The target was the molybdopterin synthase sulfur carrier subunit from Puniceicoccus.

Target sequence: MNTVTILYFGLLKEEAGVTEETISTELTTVSALYHNRATEHEISFPENSLKFARNEVFCDQHERINHGDTVAFMPPMAGG

Starting antibody Fv, numbered sequentially along each chain: VH: QVQLQQSGPELEKPGASVKISCKASGYTFTDYNMNWVKQSHGKSLEWIGLIDLLYGMKSYNQKFRGKATLTVDKSSSTAYMDLLSLTSEDSAVYFCARQPYETGALDYWGSGTPVTVSS VL: DIELTQSPAIMSASPGEKVTMTCSASSSDISIHWYQQKSGTSPKRWIYDTSNLFSGVPGRFSGSGSGNSYSLTISSVEAEDDATYYCQQNHNYIGTFGSGTKVEIK

All structures were predicted, and the effect of each substitution was judged from the modelled interface rather than measured.

The first candidate carried heavy-chain Lys58Arg in CDR-H2, where the lysine formed backbone hydrogen bonds with target Glu56 and Phe58. It was predicted to bind more tightly and became the parent sequence. Arginine kept those bonds and added a salt bridge to target Glu56, the likely source of the gain.

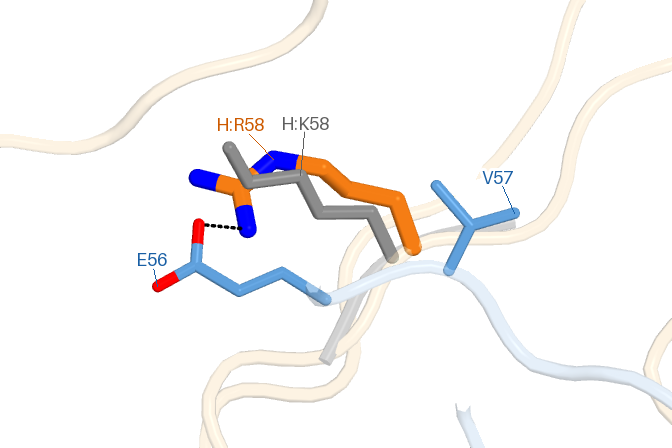
Heavy-chain Lys58Arg, with the old side chain in gray, the new one in orange, and target Glu56 and Val57 in blue. Only one of the repeated predictions is pictured each time, with dashes for its possible hydrogen bonds; only those that persist from model to model count as bonds in the text.

Heavy-chain Pro100Thr altered a CDR-H3 residue with no stable contact to the target. Computed binding was essentially unchanged, and the parent sequence was retained. Threonine likewise made no lasting contact.

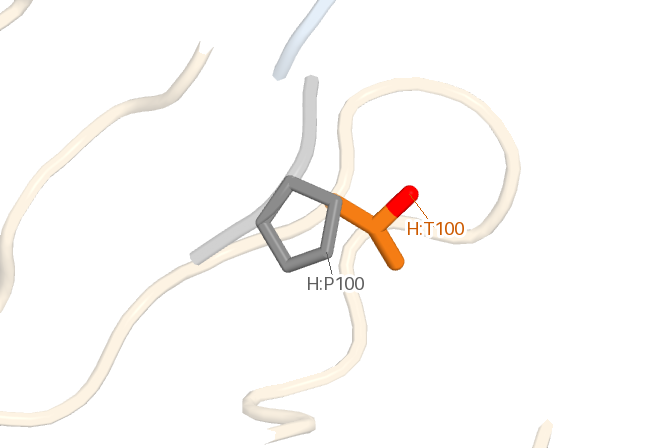
Heavy-chain Pro100Thr, with no target residue near enough to show.

Heavy-chain Tyr55Leu and Met57Ile changed two CDR-H2 residues that lay against target Phe9 and Met74, the methionine also meeting target Ala53, Glu56 and Phe58. This candidate ranked lower. The antibody shifted, and although leucine reached target Phe58, isoleucine exchanged target Phe9 and Met74 for Val57. A shorter, branched side chain may have fitted this hydrophobic patch less well than methionine.

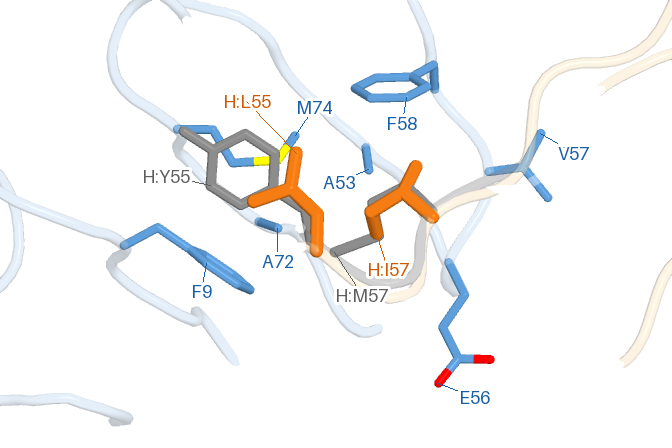
Heavy-chain Tyr55Leu and Met57Ile near target Phe9, Phe58 and Met74.

The next candidate combined heavy-chain Leu54Phe, Tyr55Arg and Arg58Ile. The leucine had no consistent partner, the tyrosine contacted target Phe9 and Met74, and the arginine paired with target Glu56. Computed binding fell sharply. No reliable binding arrangement emerged, but placing a charge by a hydrophobic patch while removing a salt bridge was plausibly costly.

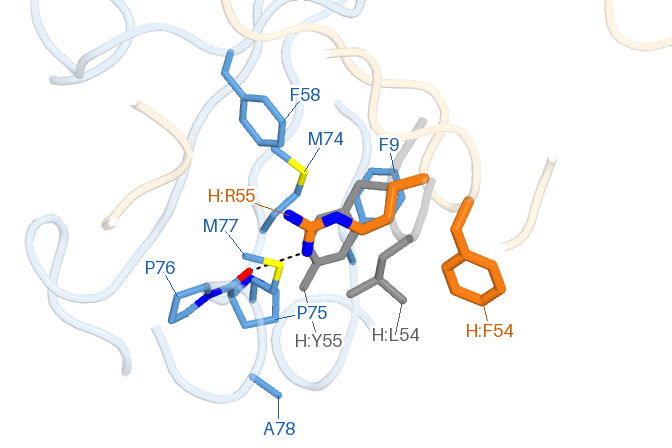
Heavy-chain Leu54Phe and Tyr55Arg near target Phe9, Met74 and Met77.

Heavy-chain Met57Tyr replaced the methionine lying among target Phe9, Ala53, Glu56, Phe58 and Met74. The candidate was predicted to bind much more weakly. Tyrosine kept these neighbours and added target Ala72, while heavy-chain Glu102 gained a salt bridge to target Lys51. The contacts did not explain the loss, though a rigid ring may have fitted poorly.

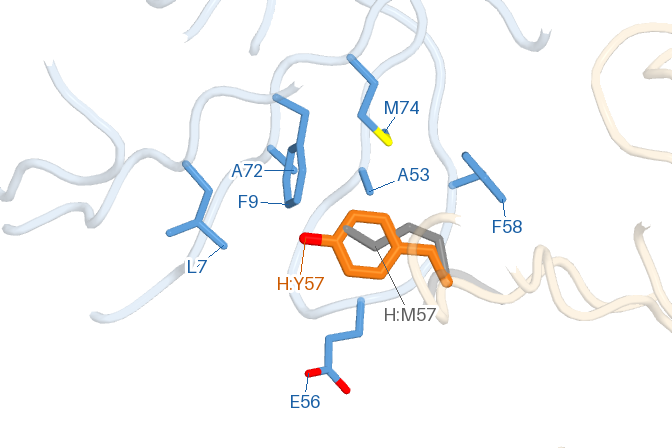
Heavy-chain Met57Tyr among target Phe9, Ala53, Ala72 and Met74.

Heavy-chain Tyr55Phe and Arg58Ile took the hydroxyl from the ring beside target Phe9 and Met74 and removed the charge facing target Glu56. The pair ranked far lower, and the antibody could not be placed with confidence. Loss of the salt bridge was a possible cause, although neither substitution was tested alone.

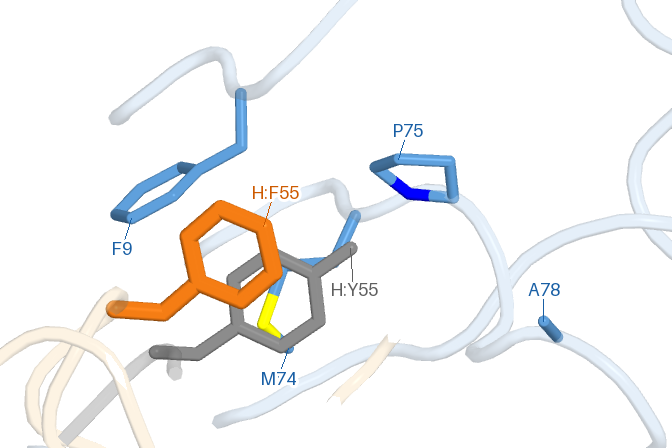
Heavy-chain Tyr55Phe near target Phe9, Met74 and Pro75.

Heavy-chain Tyr55Phe was then paired with Ser59Asp, at a CDR-H2 serine that only grazed target Phe58. Computed binding went down. Phenylalanine kept the tyrosine's partners and added target Met77, while aspartate rested against target Phe58. Either the missing hydroxyl or a carboxylate beside an aromatic ring could have been responsible.

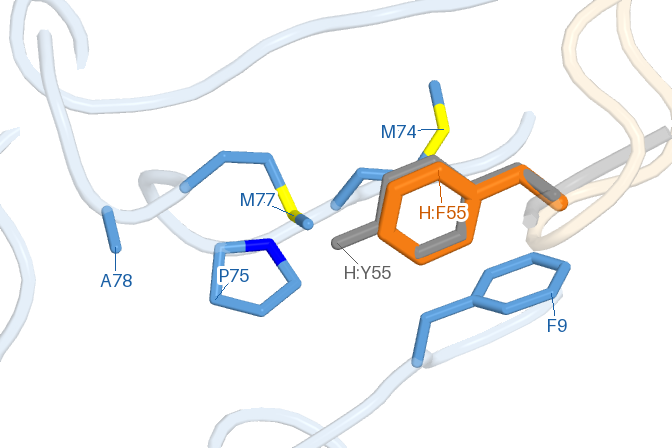
Heavy-chain Tyr55Phe beside target Phe9, Met74 and Met77.

Heavy-chain Asp52Glu, Tyr101Lys and Glu102Lys changed a CDR-H2 aspartate touching target Phe58 and two CDR-H3 residues without steady contacts in the parent sequence. The candidate ranked higher, and all three substitutions were carried forward. Glutamate reached target Met77 as well as Phe58, and light-chain Tyr93 also picked up target Met77. The lysines brushed the target's terminal glycines. Longer reach or attraction to the carboxyl terminus may have helped, but their effects could not be separated.

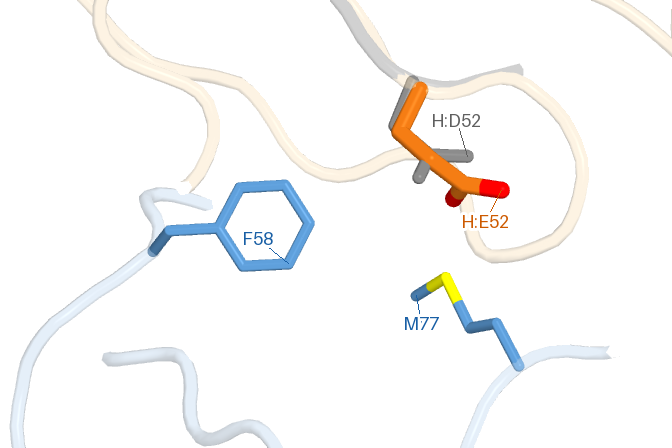
Heavy-chain Asp52Glu beside target Phe58 and Met77.

Heavy-chain Glu52Tyr and Gly56Asn replaced that glutamate, on target Phe58 and Met77, and a glycine at the edge of target Glu56. Computed binding went up, making this the parent sequence. Tyrosine kept both partners, asparagine hydrogen-bonded to target Glu56, and light-chain Tyr93 gained target Gly80. The gain may have come from the new bond, a ring better suited to nonpolar neighbours, or both.

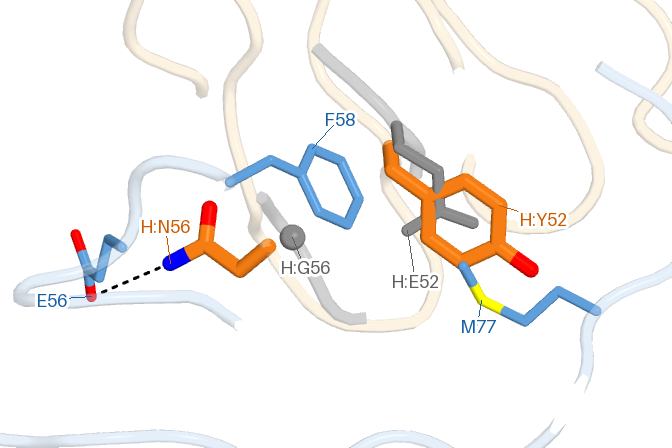
Heavy-chain Glu52Tyr and Gly56Asn with target Glu56, Phe58 and Met77.

Heavy-chain Arg58Phe and Thr103Gln changed the salt-bridge partner of target Glu56 and a CDR-H3 threonine lacking stable contacts. Predicted binding was much weaker. The backbone bonds survived and phenylalanine lay against target Glu56, but that acid lost both its salt bridge and its bond to heavy-chain Asn56. As glutamine made no steady contact, these polar losses were the likelier explanation.

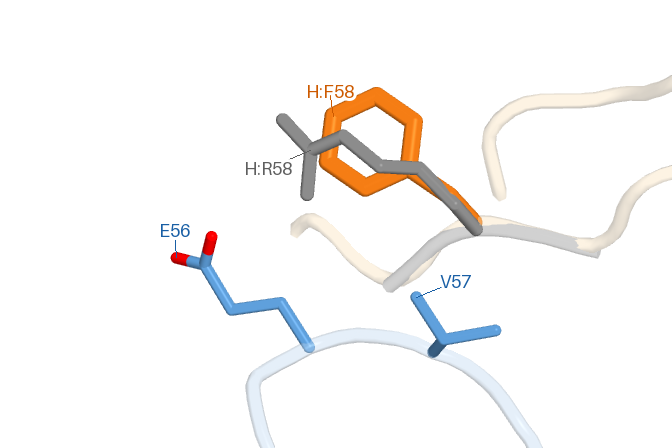
Heavy-chain Arg58Phe beside target Glu56 and Val57.

Another candidate joined heavy-chain Arg58Lys, opposite target Glu56, to heavy-chain Gly104Tyr and light-chain His91Leu, both at residues skimming target Gly80. It ranked below the parent sequence. Lysine preserved the salt bridge here, and tyrosine settled against target Gly79 and Gly80, but heavy-chain Asn56 lost its hydrogen bond. A salt bridge alone was apparently not enough to maintain the polar network.

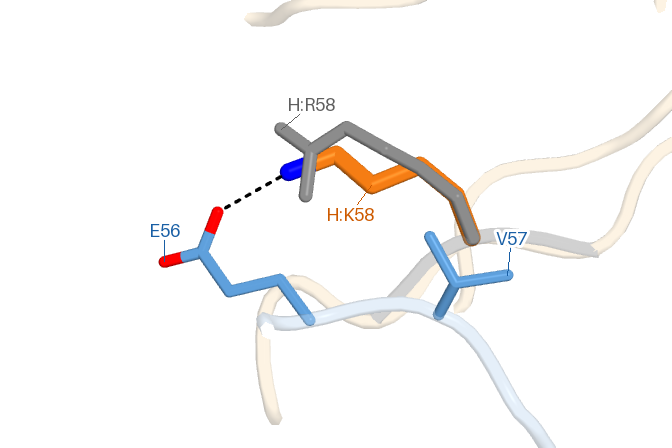
Heavy-chain Arg58Lys beside target Glu56 and Val57.

Heavy-chain Pro100Thr and light-chain Ser31Pro, at positions without steady contacts, accompanied light-chain Tyr93Glu, which replaced a CDR-L3 ring lying on target Phe58, Met77 and Gly80. The candidate was predicted to bind more weakly. Glutamate formed a salt bridge with target Lys51, which seemingly did not compensate for the lost packing.

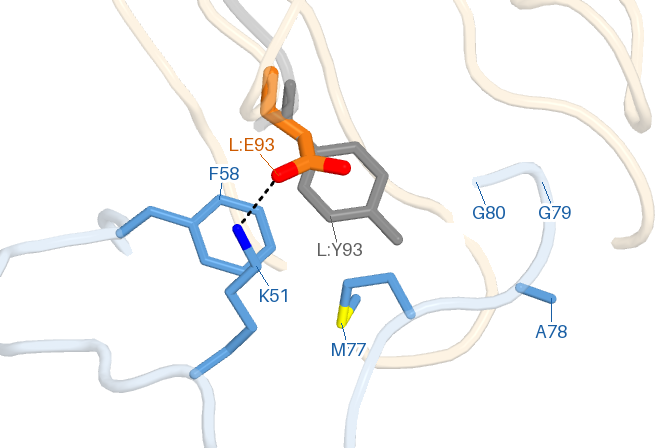
Light-chain Tyr93Glu near target Lys51, Phe58, Met77 and Gly80.

Heavy-chain Pro100Thr and light-chain Ser31Pro, in CDR-H3 and CDR-L1, were next tested without the third substitution. This candidate ranked about level with the parent sequence and was not adopted. Neither position engaged the target before or after, and the comparison implicated light-chain Tyr93Glu in the preceding decline.

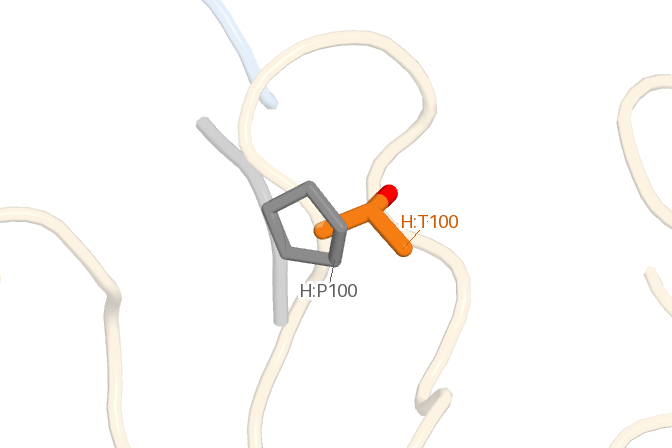
Heavy-chain Pro100Thr, with no target residue within drawing distance.

Heavy-chain Met57His and light-chain Tyr93Leu altered two residues that shared target Phe58, the former also covering the patch around target Phe9 and the latter target Met77 and Gly80. Computed binding dropped steeply, and no dependable complex was obtained. A polar replacement for methionine and the loss of the tyrosine ring may both have disturbed packing.

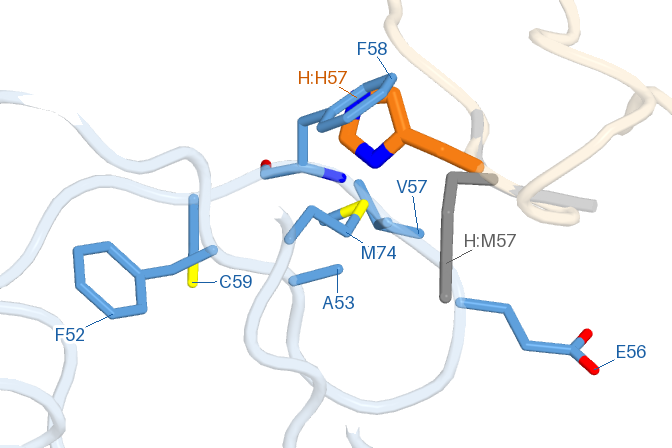
Heavy-chain Met57His, overlaid on the pose of the parent sequence, near target Ala53, Phe58 and Met74.

Heavy-chain Gly104His and light-chain Asn90Lys enlarged two residues in marginal contact with target Gly80. The candidate ranked far lower. Neither new side chain held a contact, light-chain Asn92 lost its hydrogen bond to target Lys51, and light-chain Tyr93 traded target Gly80 for Lys51. The added bulk or charge may have disturbed CDR-L3.

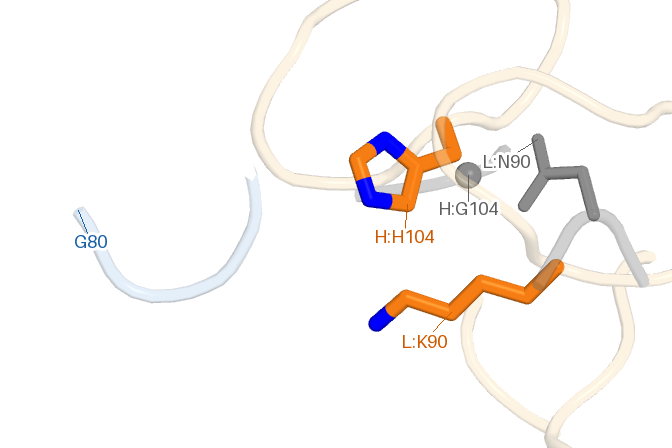
Heavy-chain Gly104His and light-chain Asn90Lys near target Gly80.

Heavy-chain Met57Asn put a short amide in place of the methionine spanning target Phe9, Ala53, Glu56, Phe58 and Met74. Much weaker binding was predicted. Asparagine retained all but target Phe9, suggesting that it was too short and too polar for this largely hydrophobic site.

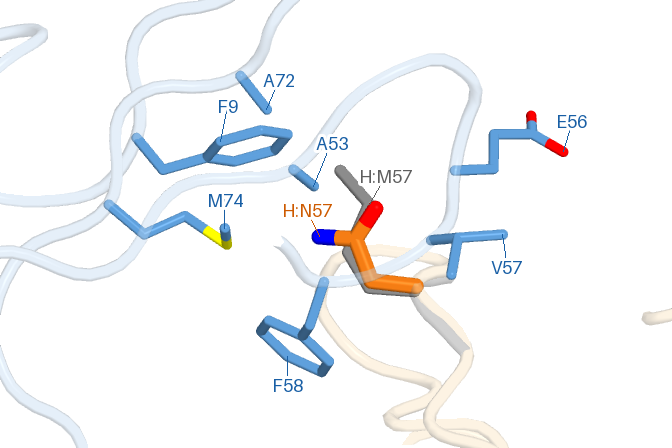
Heavy-chain Met57Asn among target Phe9, Ala53, Phe58 and Met74.

Heavy-chain Tyr55Ile, Arg58Thr and Ser59Pro replaced the ring on target Phe9, Met74 and Met77, the arginine bonded to target Glu56 and Phe58, and the serine grazing target Phe58. Computed binding went down greatly, leaving the antibody's placement uncertain. Besides the loss of ring and charge, proline may have distorted the adjacent hydrogen-bonded backbone.

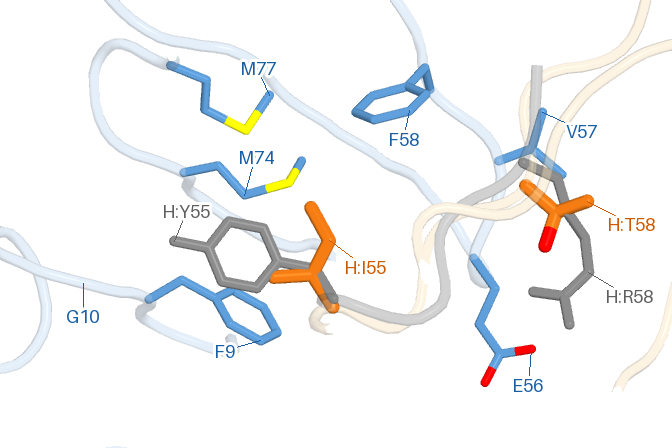
Heavy-chain Tyr55Ile and Arg58Thr, overlaid on the pose of the parent sequence, near target Phe9, Glu56 and Met74.

Heavy-chain Tyr55Leu, Arg58Ile and Lys101Arg changed the same tyrosine and arginine, together with a lysine lightly touching target Ala78 to Gly80. This combination ranked far below the parent sequence. The new arginine made a backbone bond to target Gly79, but leucine retained only target Phe9. Isoleucine kept the backbone bonds, while target Glu56 lost its salt bridge and its bond to heavy-chain Asn56. These losses probably outweighed the addition.

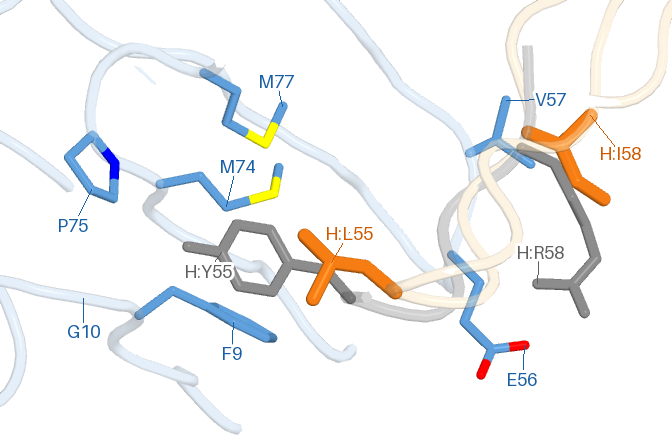
Heavy-chain Tyr55Leu and Arg58Ile near target Phe9, Glu56, Met74 and Met77.

The best design was the ninth candidate, which differed from the start by heavy-chain Asp52Tyr, Gly56Asn, Lys58Arg, Tyr101Lys and Glu102Lys. It was predicted to bind far more tightly than the starting antibody, through a confidently modelled interface.

Final sequence: VH: QVQLQQSGPELEKPGASVKISCKASGYTFTDYNMNWVKQSHGKSLEWIGLIYLLYNMRSYNQKFRGKATLTVDKSSSTAYMDLLSLTSEDSAVYFCARQPKKTGALDYWGSGTPVTVSS VL: DIELTQSPAIMSASPGEKVTMTCSASSSDISIHWYQQKSGTSPKRWIYDTSNLFSGVPGRFSGSGSGNSYSLTISSVEAEDDATYYCQQNHNYIGTFGSGTKVEIK

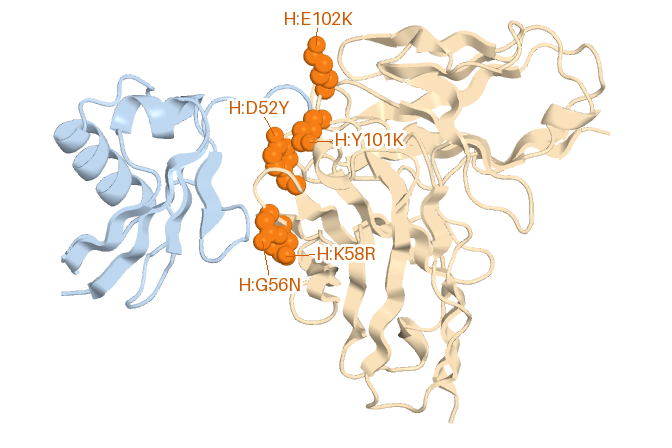
The final complex, with the target in pale blue, the antibody in pale orange, and side chains that differ from the start as orange spheres.

Overall, the predictions favored an interface carried by CDR-H2, with the backbone of heavy-chain residue 58 bonded to target Glu56 and Phe58, and heavy-chain Tyr60 resting on target Val57. Target Glu56 was best served by a positive charge and a hydrogen-bond partner, heavy-chain Arg58 and Asn56. The nonpolar surface of target Phe9, Phe58, Met74 and Met77 favored a flexible methionine at heavy-chain position 57, flanked by tyrosines at heavy-chain 52 and 55 and light-chain 93. Light-chain Asn92 supplied a polar partner for target Lys51, and lysines at heavy-chain 101 and 102 were compatible with the target's tail, though their own contribution was unresolved. The predictions disfavored rings or short polar residues at heavy-chain 57 and an acid at light-chain 93. In combination with other substitutions, they also disfavored uncharged residues at heavy-chain 58, replacement of heavy-chain Tyr55, and added bulk at heavy-chain 104.